# Shaping a minibinder against ApaG

The target is the bacterial Co2+/Mg2+ efflux protein ApaG.

Target sequence: MLCYSDRVGILETEHYSLEAEGLRITVFPEYIAEDSNPSEDTFAFSYTITIENRSGVDVQLLERHWMIFSGGTHMAEVVAPGIYGQQPMILREDIFEYTSTATIRDPIGRMEGSYTFRTSEGKFREIPIPSFDLHYPVVFH

Starting minibinder: RRQGLREQLDPAQFEAITGDLEIIRQIVREAGVSQFPDVRAMLADLDRLKREPTVANLQRFARALRRFFRDYFGSYDPATGRKIDAALIRLEA

Modelled complex:
């Protein structure tokens, strides 16, 4: 999956999407200038994730497994229950949306990972997120 | 139908990090920096988070804490700072 690439003279909003096992995950990262300080190697981003349940069964989000890279270096690995500790039920045909943040030490980074869901039938599903980049905005002149 | 996070943090997940958050008060005391307005503001954000543990209050506090770690580098043990930051990353990521 590809987002719009930055081209000469144009900045575009990045959008990442992947569907697996009837769960469509989109990610919308954004740079947060007011939380960043490039002169102190602090680059803050928000990312908005949607999870659309097209699988035909209800699912409960149980766990995240995330890897965070800053400048190509592995910065963190997270295995944690839920999102901010919440394990939402996402009914069939529903969309769950949330926004979270990441702070890295380089102007470029990346996030990868998966969610673990439990279906209403008691089956477990590990669903990958679309890997997404974190980019400090560069204005080309 | 579109759903979202509940405003309140999960009580068990918030309780799991309260010990790490309390270490911040000790850092401030030992560094002798409690009089500075930015440090007072960060501690006020921590107090607000503990009174009302919401996603928004955690995000606000986390931003203030990261500014503190940046601006007061050298006034605390870096390994302790990384441990606290890792606890926040576990909730935020």
């Amino acid at each position: 999956m590809l987002c719009y690439s930055d081209r000469v003279g144009i900045l575009e909003t990045e959008h990442y999407s992947l569907e697996a096992e009837g769960l469509r995950i989109t990610v919308f990262p954004e740079y947060i200038a007011e939380d960043s300080n490039p002169s102190e190697d602090t680059f803050a981003f928000s990312y908005t994730i949607t999870i659309e349940n097209r699988s035909g069964v209800d699912v409960q989000l149980l766990e995240r497994h995330w890897m965070i890279f800053s400048g190509g270096t592995h910065m963190a690995e997270v295995v944690a229950p839920g999102i901010y500790g919440q394990q939402p039920m996402i009914l069939r045909e529903d969309i769950f949306e949330y926004t979270s943040t990441a702070t890295i030490r380089d102007p470029i980074g990346r996030m990868e990972g998966s969610y673990t869901f439990r279906t209403s039938e008691g089956k477990f599903r590990e669903i990958p997120i679309p890997s997404f980049d974190l980019h400090y905005p560069v204005v080309f002149h | 139908r579109r759903q979202g996070l509940r405003e309140q943090l999960d009580p068990a997940q918030f309780e799991a990090i309260t010990g790490d958050l309390e270490i911040i008060r000790q850092i401030v005391r030992e560094a002798g920096v409690s009089q500075f307005p930015d440090v007072r503001a960060m501690l006020a954000d921590l107090d607000r988070l503990k009174r009302e543990p919401t996603v928004a209050n955690l995000q606000r506090f986390a931003r203030a804490l990261r500014r503190f770690f940046r601006d007061y580098f050298g006034s605390y043990d870096p390994a302790t700072g990384r441990k606290i930051d890792a606890a926040l990353i576990r909730l935020e990521a």

Every structure and every effect on binding described here comes from a prediction model and its scoring of the interface, not from measurement.

## Step 1: Q13Y

What happens if Gln13, in the binder's first helix, becomes a tyrosine? The glutamine rests against the target's Gly85.

The mutant is superior by the score, and it becomes the working design. Tyr13 still meets Gly85 and also reaches the target's Tyr84, while the binder's Gln59 gives up a hydrogen bond to Tyr84. A broad aromatic ring probably covers this loop of the target more effectively than a flexible amide can.

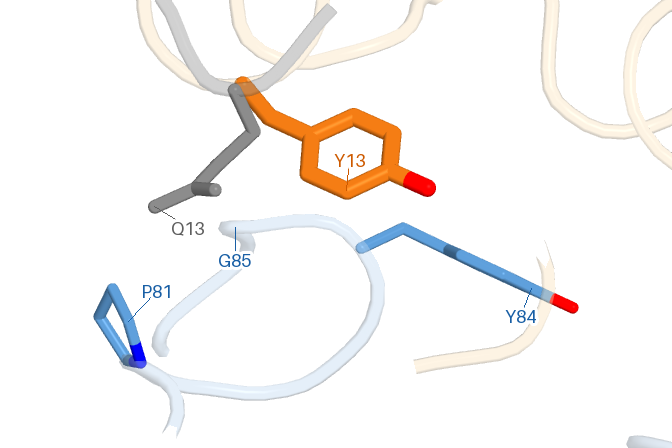
Q13Y near the target's Pro81, Tyr84 and Gly85, with the old side chain gray, the new one orange and target residues blue. Only one of the repeated predictions is pictured each time, with dashes for its possible hydrogen bonds; only those that persist from model to model count as bonds in the text.

## Step 2: E92L

Could leucine serve in place of Glu92, at the end of the binder's fourth helix? The glutamate lies against the target's Thr101 and hydrogen-bonds to it, while its backbone bonds to Ser100.

By the score, leucine is inferior. It keeps the backbone bond and touches the target's Tyr84, but the Thr101 contacts disappear, as do those of binder Gln8 and Asp10 with the Tyr84 loop. Added hydrophobic contact apparently cannot replace what the carboxylate offers.

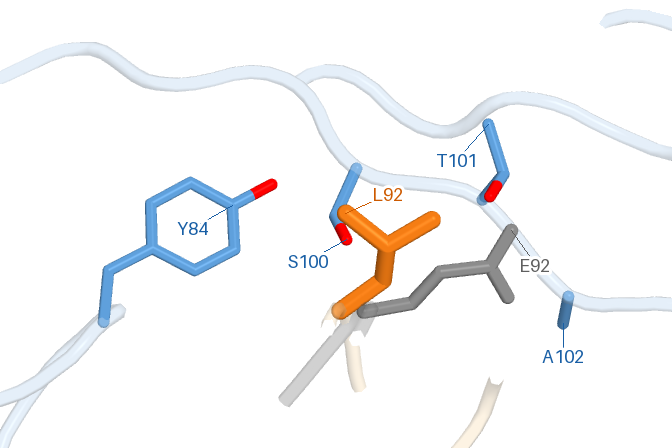
E92L with the target's Tyr84, Ser100, Thr101 and Ala102.

## Step 3: Q59N

Does one methylene matter at Gln59, in the binder's third helix? In the working design, this side chain hydrogen-bonds to the backbone of the target's Thr99.

Shortening it gives an inferior score. Asn59 only grazes the target's Tyr84, and binder Gln8 loses its backbone bond to the target's Gln86. The amide is the same, so the likely problem is reach.

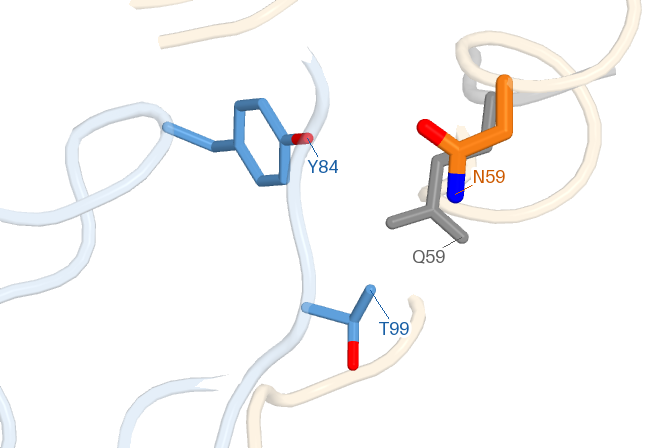
Q59N beside the target's Tyr84 and Thr99.

## Step 4: R1Y

What would tyrosine do at the start of the binder's short strand? Arg1 lies against the target's Asp94, forms a salt bridge with it, and pairs with Ile95 backbone to backbone.

The score is about level, so Arg1 stays. Tyr1 gives up the salt bridge but preserves the packing and pairing, and binder Arg2, Leu9 and Arg66 pick up contacts. Strand pairing may matter more here than charge.

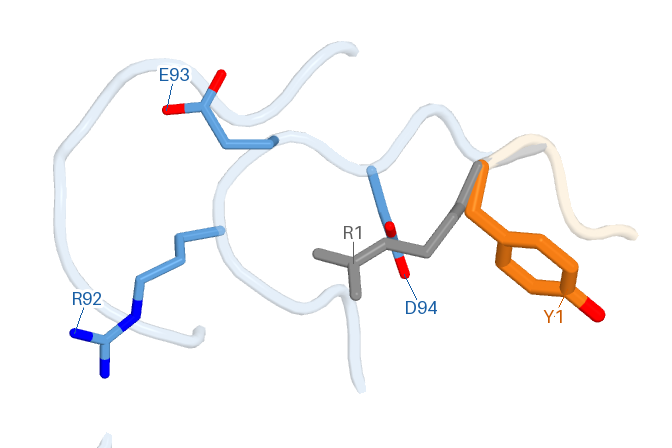
R1Y alongside the target's Arg92, Glu93 and Asp94.

## Step 5: R66P

How does the binder's third helix take a proline at position 66? Arg66 forms a salt bridge with the target's Asp35, and both touches and hydrogen-bonds to Thr101.

Proline proves inferior by the score. It touches only the target's Thr103, and binder Arg63 also loses a salt bridge to the target's Glu34. Proline has no charge and no backbone NH to continue the helix's hydrogen bonds, so lost contacts and helix strain could both contribute.

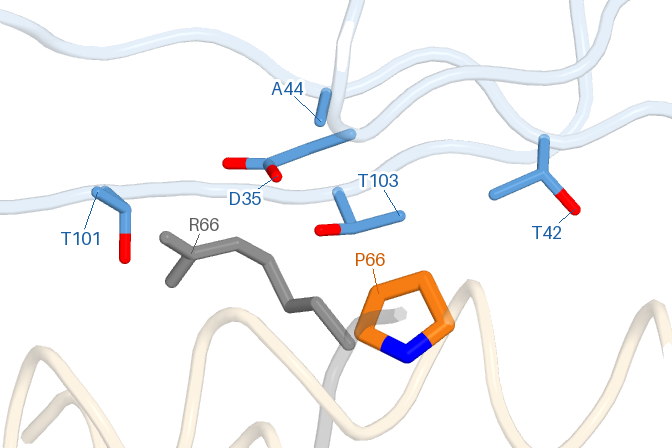
R66P among the target's Asp35, Thr42, Ala44, Thr101 and Thr103.

## Step 6: Q3L

Can leucine stand in for Gln3 in the binder's strand? The glutamine touches the target's Asp94 and Phe96 and hydrogen-bonds to the backbone of Met89, while its own backbone pairs with Ile95 and Glu97.

The two score much alike, and Gln3 is retained. Leu3 loses the Met89 bond and the Phe96 contact but keeps the rest. Again, the backbone seems to do the essential work.

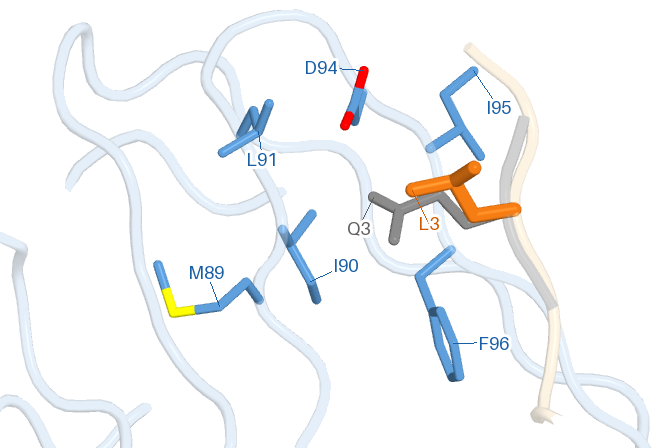
Q3L with the target's Met89, Ile90, Leu91, Asp94, Ile95 and Phe96.

## Step 7: I89N

What if Ile89, in the binder's fourth helix, turns polar? It sits against the target's Ala76.

The asparagine version is inferior by the score. Asn89 merely skims the target's Ala76 and Val78, and far away binder Arg1 loses its side-chain hold on Asp94. These nonpolar side chains offer an amide no hydrogen-bond partner, and asparagine also suits helices poorly. Either could explain the decline.

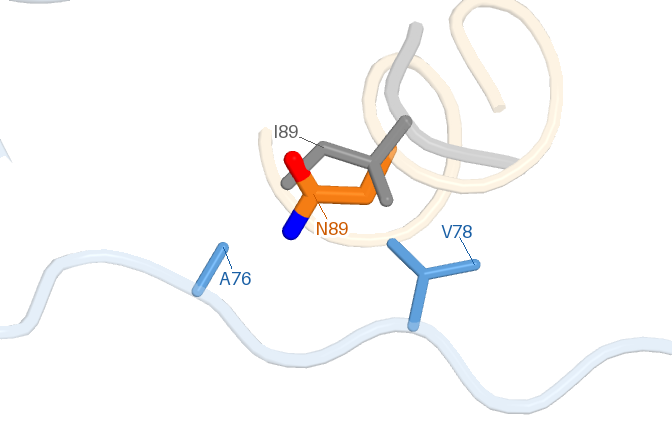
I89N facing the target's Ala76 and Val78.

## Step 8: R6G

What follows from removing the side chain of Arg6, in the loop after the binder's strand? It leans on the target's Gln86, to which its backbone also hydrogen-bonds.

Glycine is superior by the score and joins Tyr13 in the working design. The backbone bond survives, and binder Arg2 and Leu9 gain contact with the target's Ile95 and Tyr84, respectively. Binder Gln59 loses its bond to Thr99, and Arg63 its bridge to Glu34. Glycine allows backbone angles that other residues resist, which may let this loop settle more comfortably.

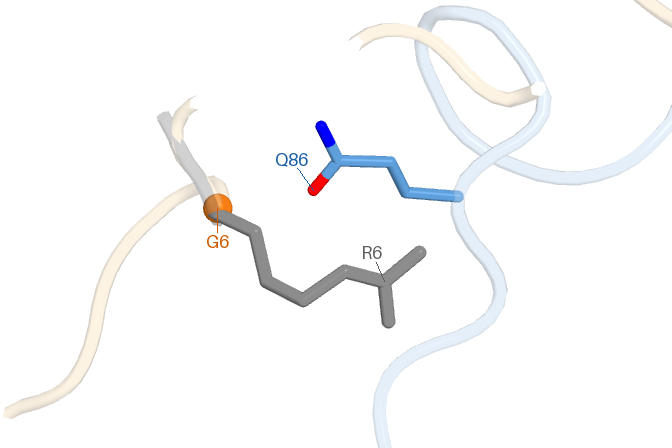
R6G next to the target's Gln86.

## Step 9: Y13H

Will a different ring do at binder position 13? Tyr13 currently covers the target's Tyr84 and Gly85.

Histidine scores as inferior, so tyrosine remains. His13 touches Tyr84 alone, and among several shifts elsewhere, binder Glu92 stops packing against the target's Thr101. Together with step 1, this suggests that the site prefers a large ring to a smaller, more polar side chain.

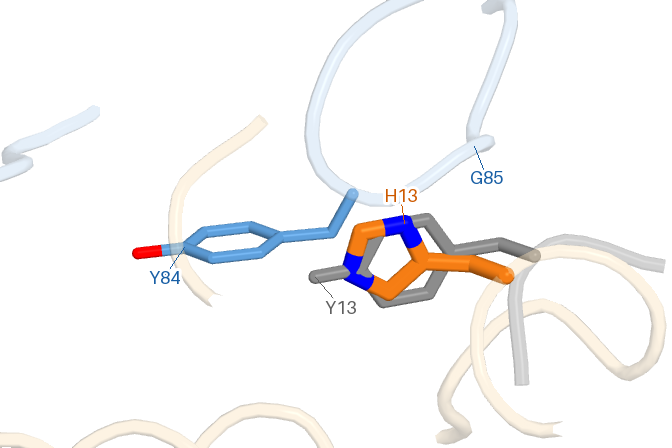
Y13H beside the target's Tyr84 and Gly85.

## Step 10: A93T

Is there room for threonine at the binder's last residue? Ala93 only brushes the target's Tyr47, Arg64, Tyr84, Ser100 and Thr101.

The score hardly moves, and alanine stays. Thr93 makes a backbone hydrogen bond to Arg64, and binder Glu92 gains a bond to the target's Thr103, while Tyr13 slips off Gly85. The chain end seems able to accommodate a slightly larger residue without profiting from it.

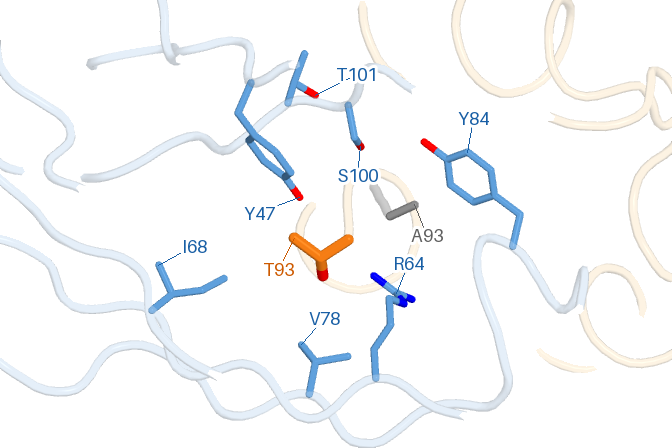
A93T surrounded by the target's Tyr47, Arg64, Ile68, Val78, Tyr84, Ser100 and Thr101.

## Step 11: F69K

How about lysine for Phe69, in the binder's third helix? The ring lies against the target's Arg105.

Neither residue is superior by the score, so Phe69 is kept. Lys69 makes only glancing contact with the target's Asp41 and Thr42, and binder Ser75 gains a backbone bond to Glu40. The contact between this ring and Arg105 appears dispensable.

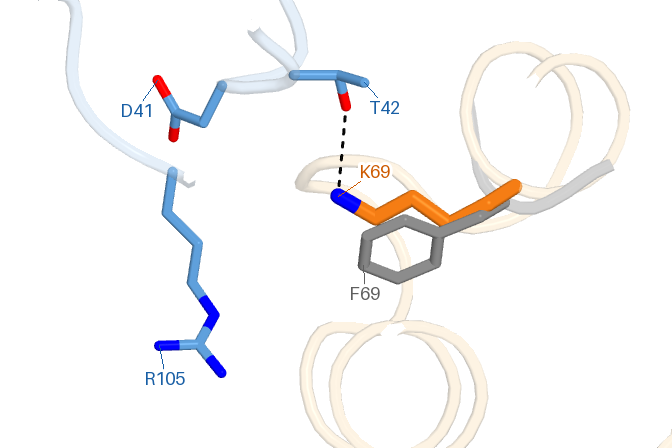
F69K near the target's Asp41, Thr42 and Arg105.

## Step 12: R2Y

What does tyrosine do in the middle of the binder's strand? Arg2 touches the target's Ile95 and forms a salt bridge with Glu97.

The result is essentially a tie, leaving Arg2 in place. Tyr2 lies across both Ile95 and Glu97, so packing may compensate for the lost charge pair. Meanwhile, binder Arg67 comes against the target's Asp35 as Arg63 loses its bridge there.

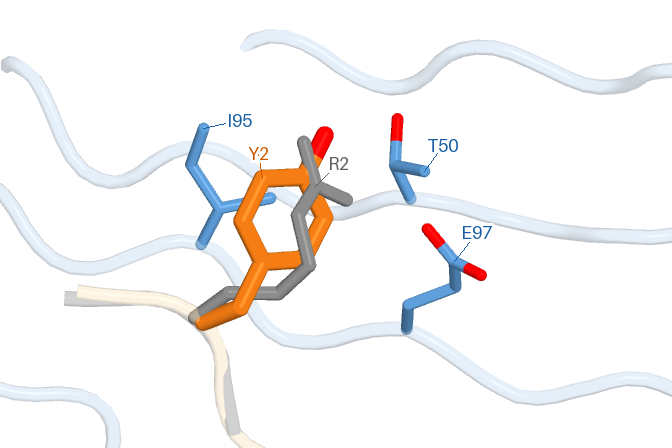
R2Y with the target's Thr50, Ile95 and Glu97.

## Step 13: G6N

Could asparagine, a common residue in turns, take over from the binder's Gly6? The glycine's link to the target is its backbone hydrogen bond to Gln86.

By the score, asparagine is inferior. The bond persists and binder Gln59 even regains its bond to the target's Thr99, so the contacts do not explain the drop. With both arginine and asparagine trailing glycine, a preference in the loop's own shape is plausible.

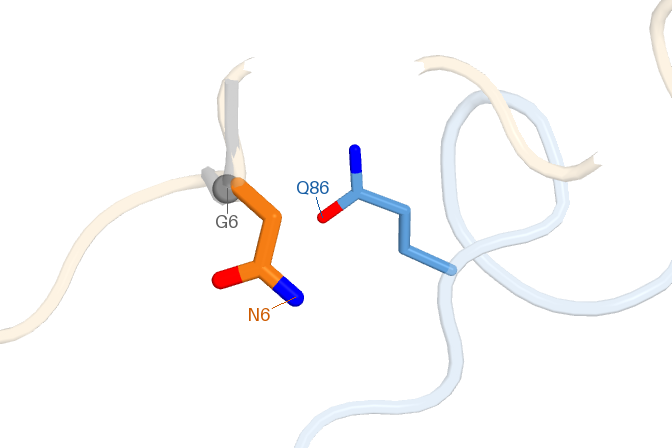
G6N next to the target's Gln86.

## Step 14: E92K

What does reversing the charge at binder position 92 do? Glu92 rests on the target's Thr101 and hydrogen-bonds to it.

Lysine is far inferior by the score. Yet it still touches and bonds to Thr101, and it adds bonds involving the backbone, with Thr101 and Arg64. Hydrogen bonding alone therefore cannot account for glutamate's advantage. Since neutral leucine also fell short, the negative charge itself probably matters, perhaps because the target's Arg64 is nearby.

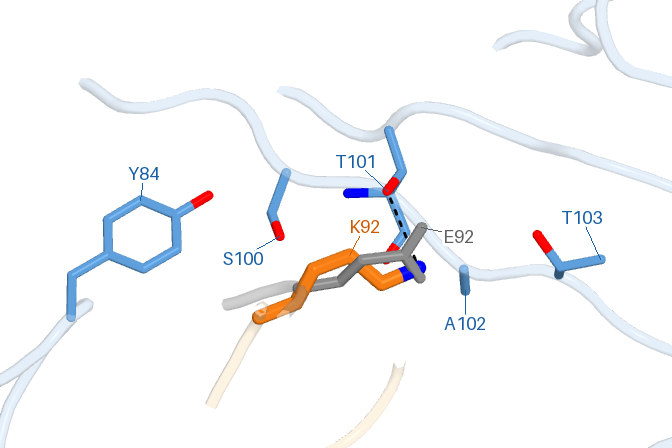
E92K with the target's Tyr84, Ser100, Thr101, Ala102 and Thr103.

## Step 15: G81K

What about lysine for Gly81, in the binder's fourth helix? This glycine has no lasting contact with the target.

The mutant is superior by the score and becomes the working design. Lys81 makes no lasting contact either, but binder Arg67 now touches the target's Asp35, and the backbones of Arg70 and Gly74 bond to Asn37 and Glu40. Binder Tyr13, Arg63 and Phe69 each lose a contact.

The effect is presumably indirect. Lysine favors a helix much more than glycine does, and a firmer fourth helix may help position the third.

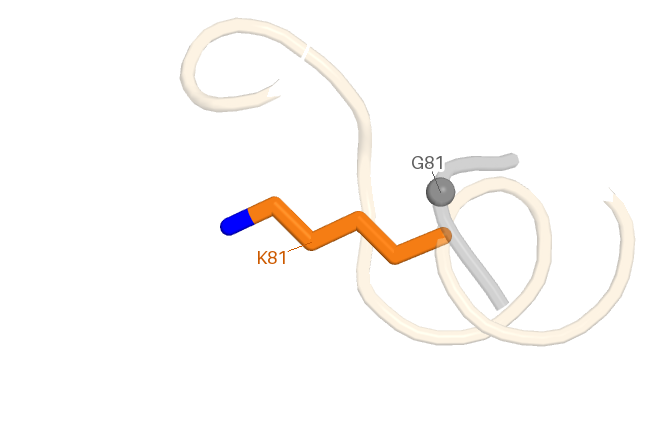
G81K, with no target residue close enough to be drawn.

## Step 16: R63K

Does it matter which basic residue occupies binder position 63? By now, Arg63 in the third helix only grazes the target's Asp35.

The score is practically unchanged, and arginine stays. Lys63 is just as loosely engaged, although binder Arg67 loses its packing against Asp35. Conserving the charge at so peripheral a site probably disturbs little.

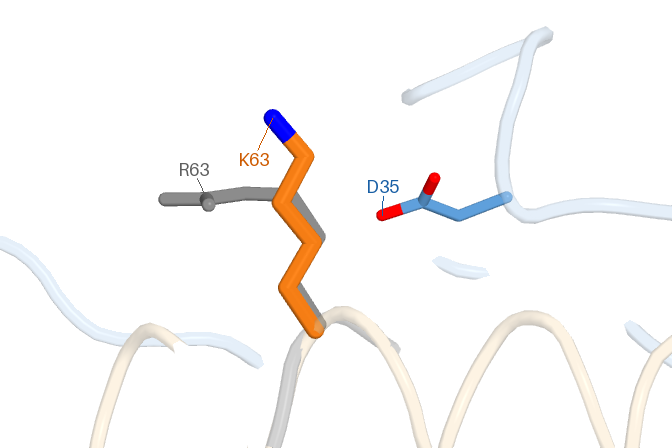
R63K near the target's Asp35.

## Step 17: R70K

And the same exchange at Arg70, two turns along the helix? It lies across the target's Asp35, Ser36 and Asn37 and hydrogen-bonds to the backbone of Glu34, while its own backbone bonds to Asn37.

Lysine is on a par by the score, so Arg70 is retained. Lys70 loses the Glu34 bond but touches the whole stretch from Glu34 to Asn37, as well as Thr42, and keeps the Asn37 bond. Either long, positive side chain seems to suit this acidic patch.

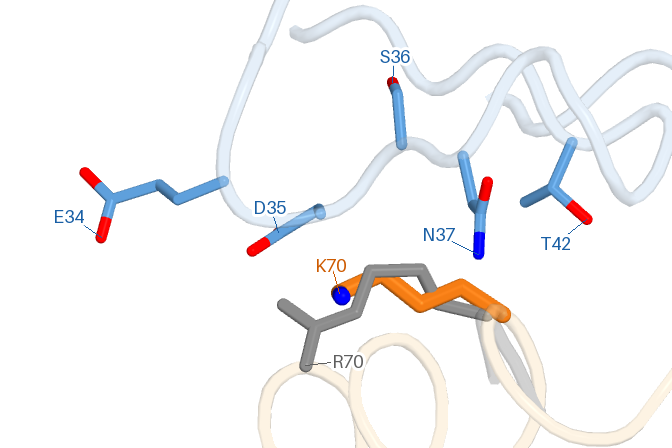
R70K against the target's Glu34, Asp35, Ser36, Asn37 and Thr42.

## Step 18: G74S

What does a hydroxyl bring to position 74, at the end of the binder's third helix? Gly74 hydrogen-bonds through its backbone to the target's Glu40.

The score shows no real difference, and glycine remains. Ser74 keeps that bond and adds packing and a side-chain bond to Glu40, which the backbone of binder Phe73 now also engages. These bonds may do little more than replace bonds to water.

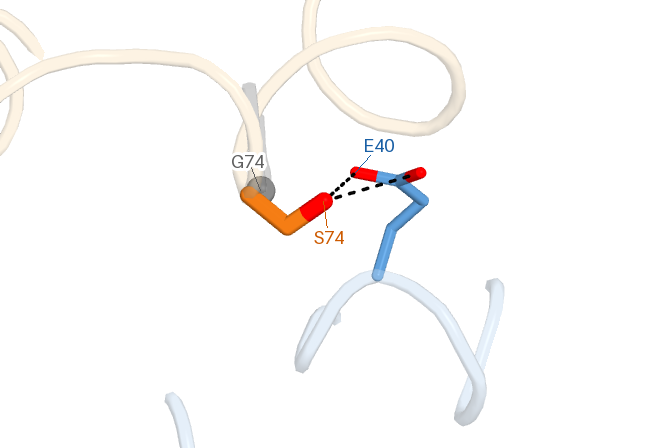
G74S beside the target's Glu40.

## Step 19: R70Q

How does neutral glutamine fare at binder position 70? Arg70 still spans the target's stretch from Glu34 to Asn37.

The design becomes far inferior by the score. Gln70 keeps the Asn37 contacts, bonds to the backbone of Ser36 and touches Thr42, but it leaves Glu34 and Asp35. Binder Arg67 and Asp85 also lose their packing on the target's Asp35 and Met75, respectively. Because lysine was tolerated, positive charge on a long side chain is the likely requirement.

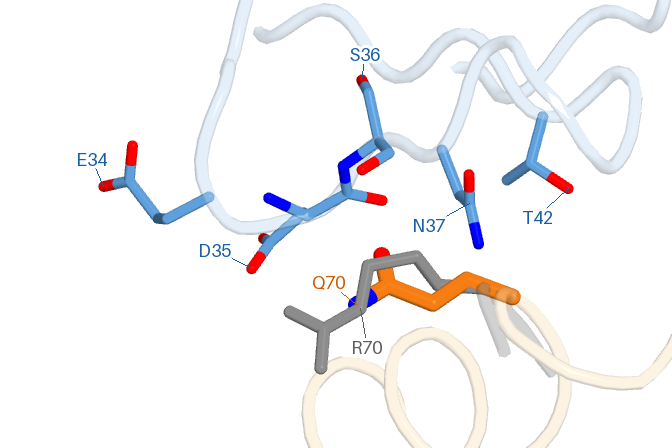
R70Q against the target's Glu34, Asp35, Ser36, Asn37 and Thr42.

## What ApaG asks of a binder

The best design overall carries R6G+Q13Y+G81K. It is far superior to the starting design by the score, and its interface is predicted with confidence.

Final sequence: RRQGLGEQLDPAYFEAITGDLEIIRQIVREAGVSQFPDVRAMLADLDRLKREPTVANLQRFARALRRFFRDYFGSYDPATKRKIDAALIRLEA

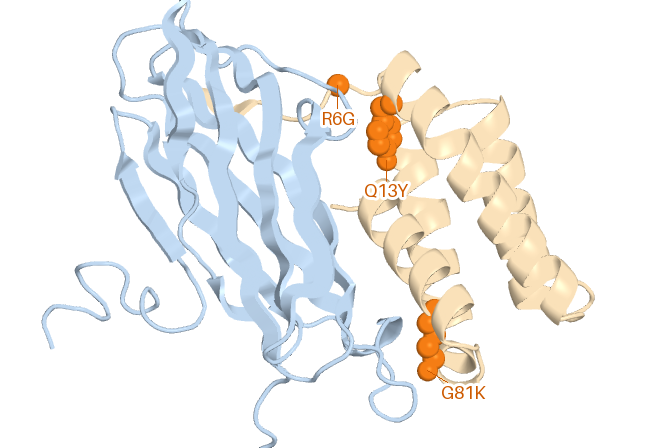
The final complex, with the target pale blue, the binder pale orange and the side chains that differ from the start as orange spheres.

The predictions favor a binder whose first three residues pair as a strand with the target's Ile95 and Glu97. Individual side chains there can vary while the backbone pairing holds. In the following loop, glycine is preferred at position 6, where the backbone bonds to the target's Gln86.

The target's Tyr84 is the center of a hydrophobic cluster formed by binder Leu5, Leu9, Tyr13, Val55 and Leu58. Of these, only position 13 was varied, and it does best with the large tyrosine ring. Nearby, position 59 prefers glutamine to the shorter asparagine.

The acidic patch at the target's Glu34 and Asp35 calls for positive charge from the third helix, supplied by Arg66, Arg67 and Arg70. Lysine also serves at 70, while positions 63, 69 and 74 tolerate the mutations tried. In the fourth helix, the predictions favor nonpolar Ile89 against the target's Ala76, acidic Glu92 at Thr101, and lysine over glycine at position 81, away from the interface.

They argue most strongly against neutral glutamine at binder position 70 and positive lysine at 92. They also disfavor leucine at 92, proline at 66, histidine at 13, and asparagine at 6, 59 or 89. Extra hydrogen bonds alone are no assurance of better predicted binding.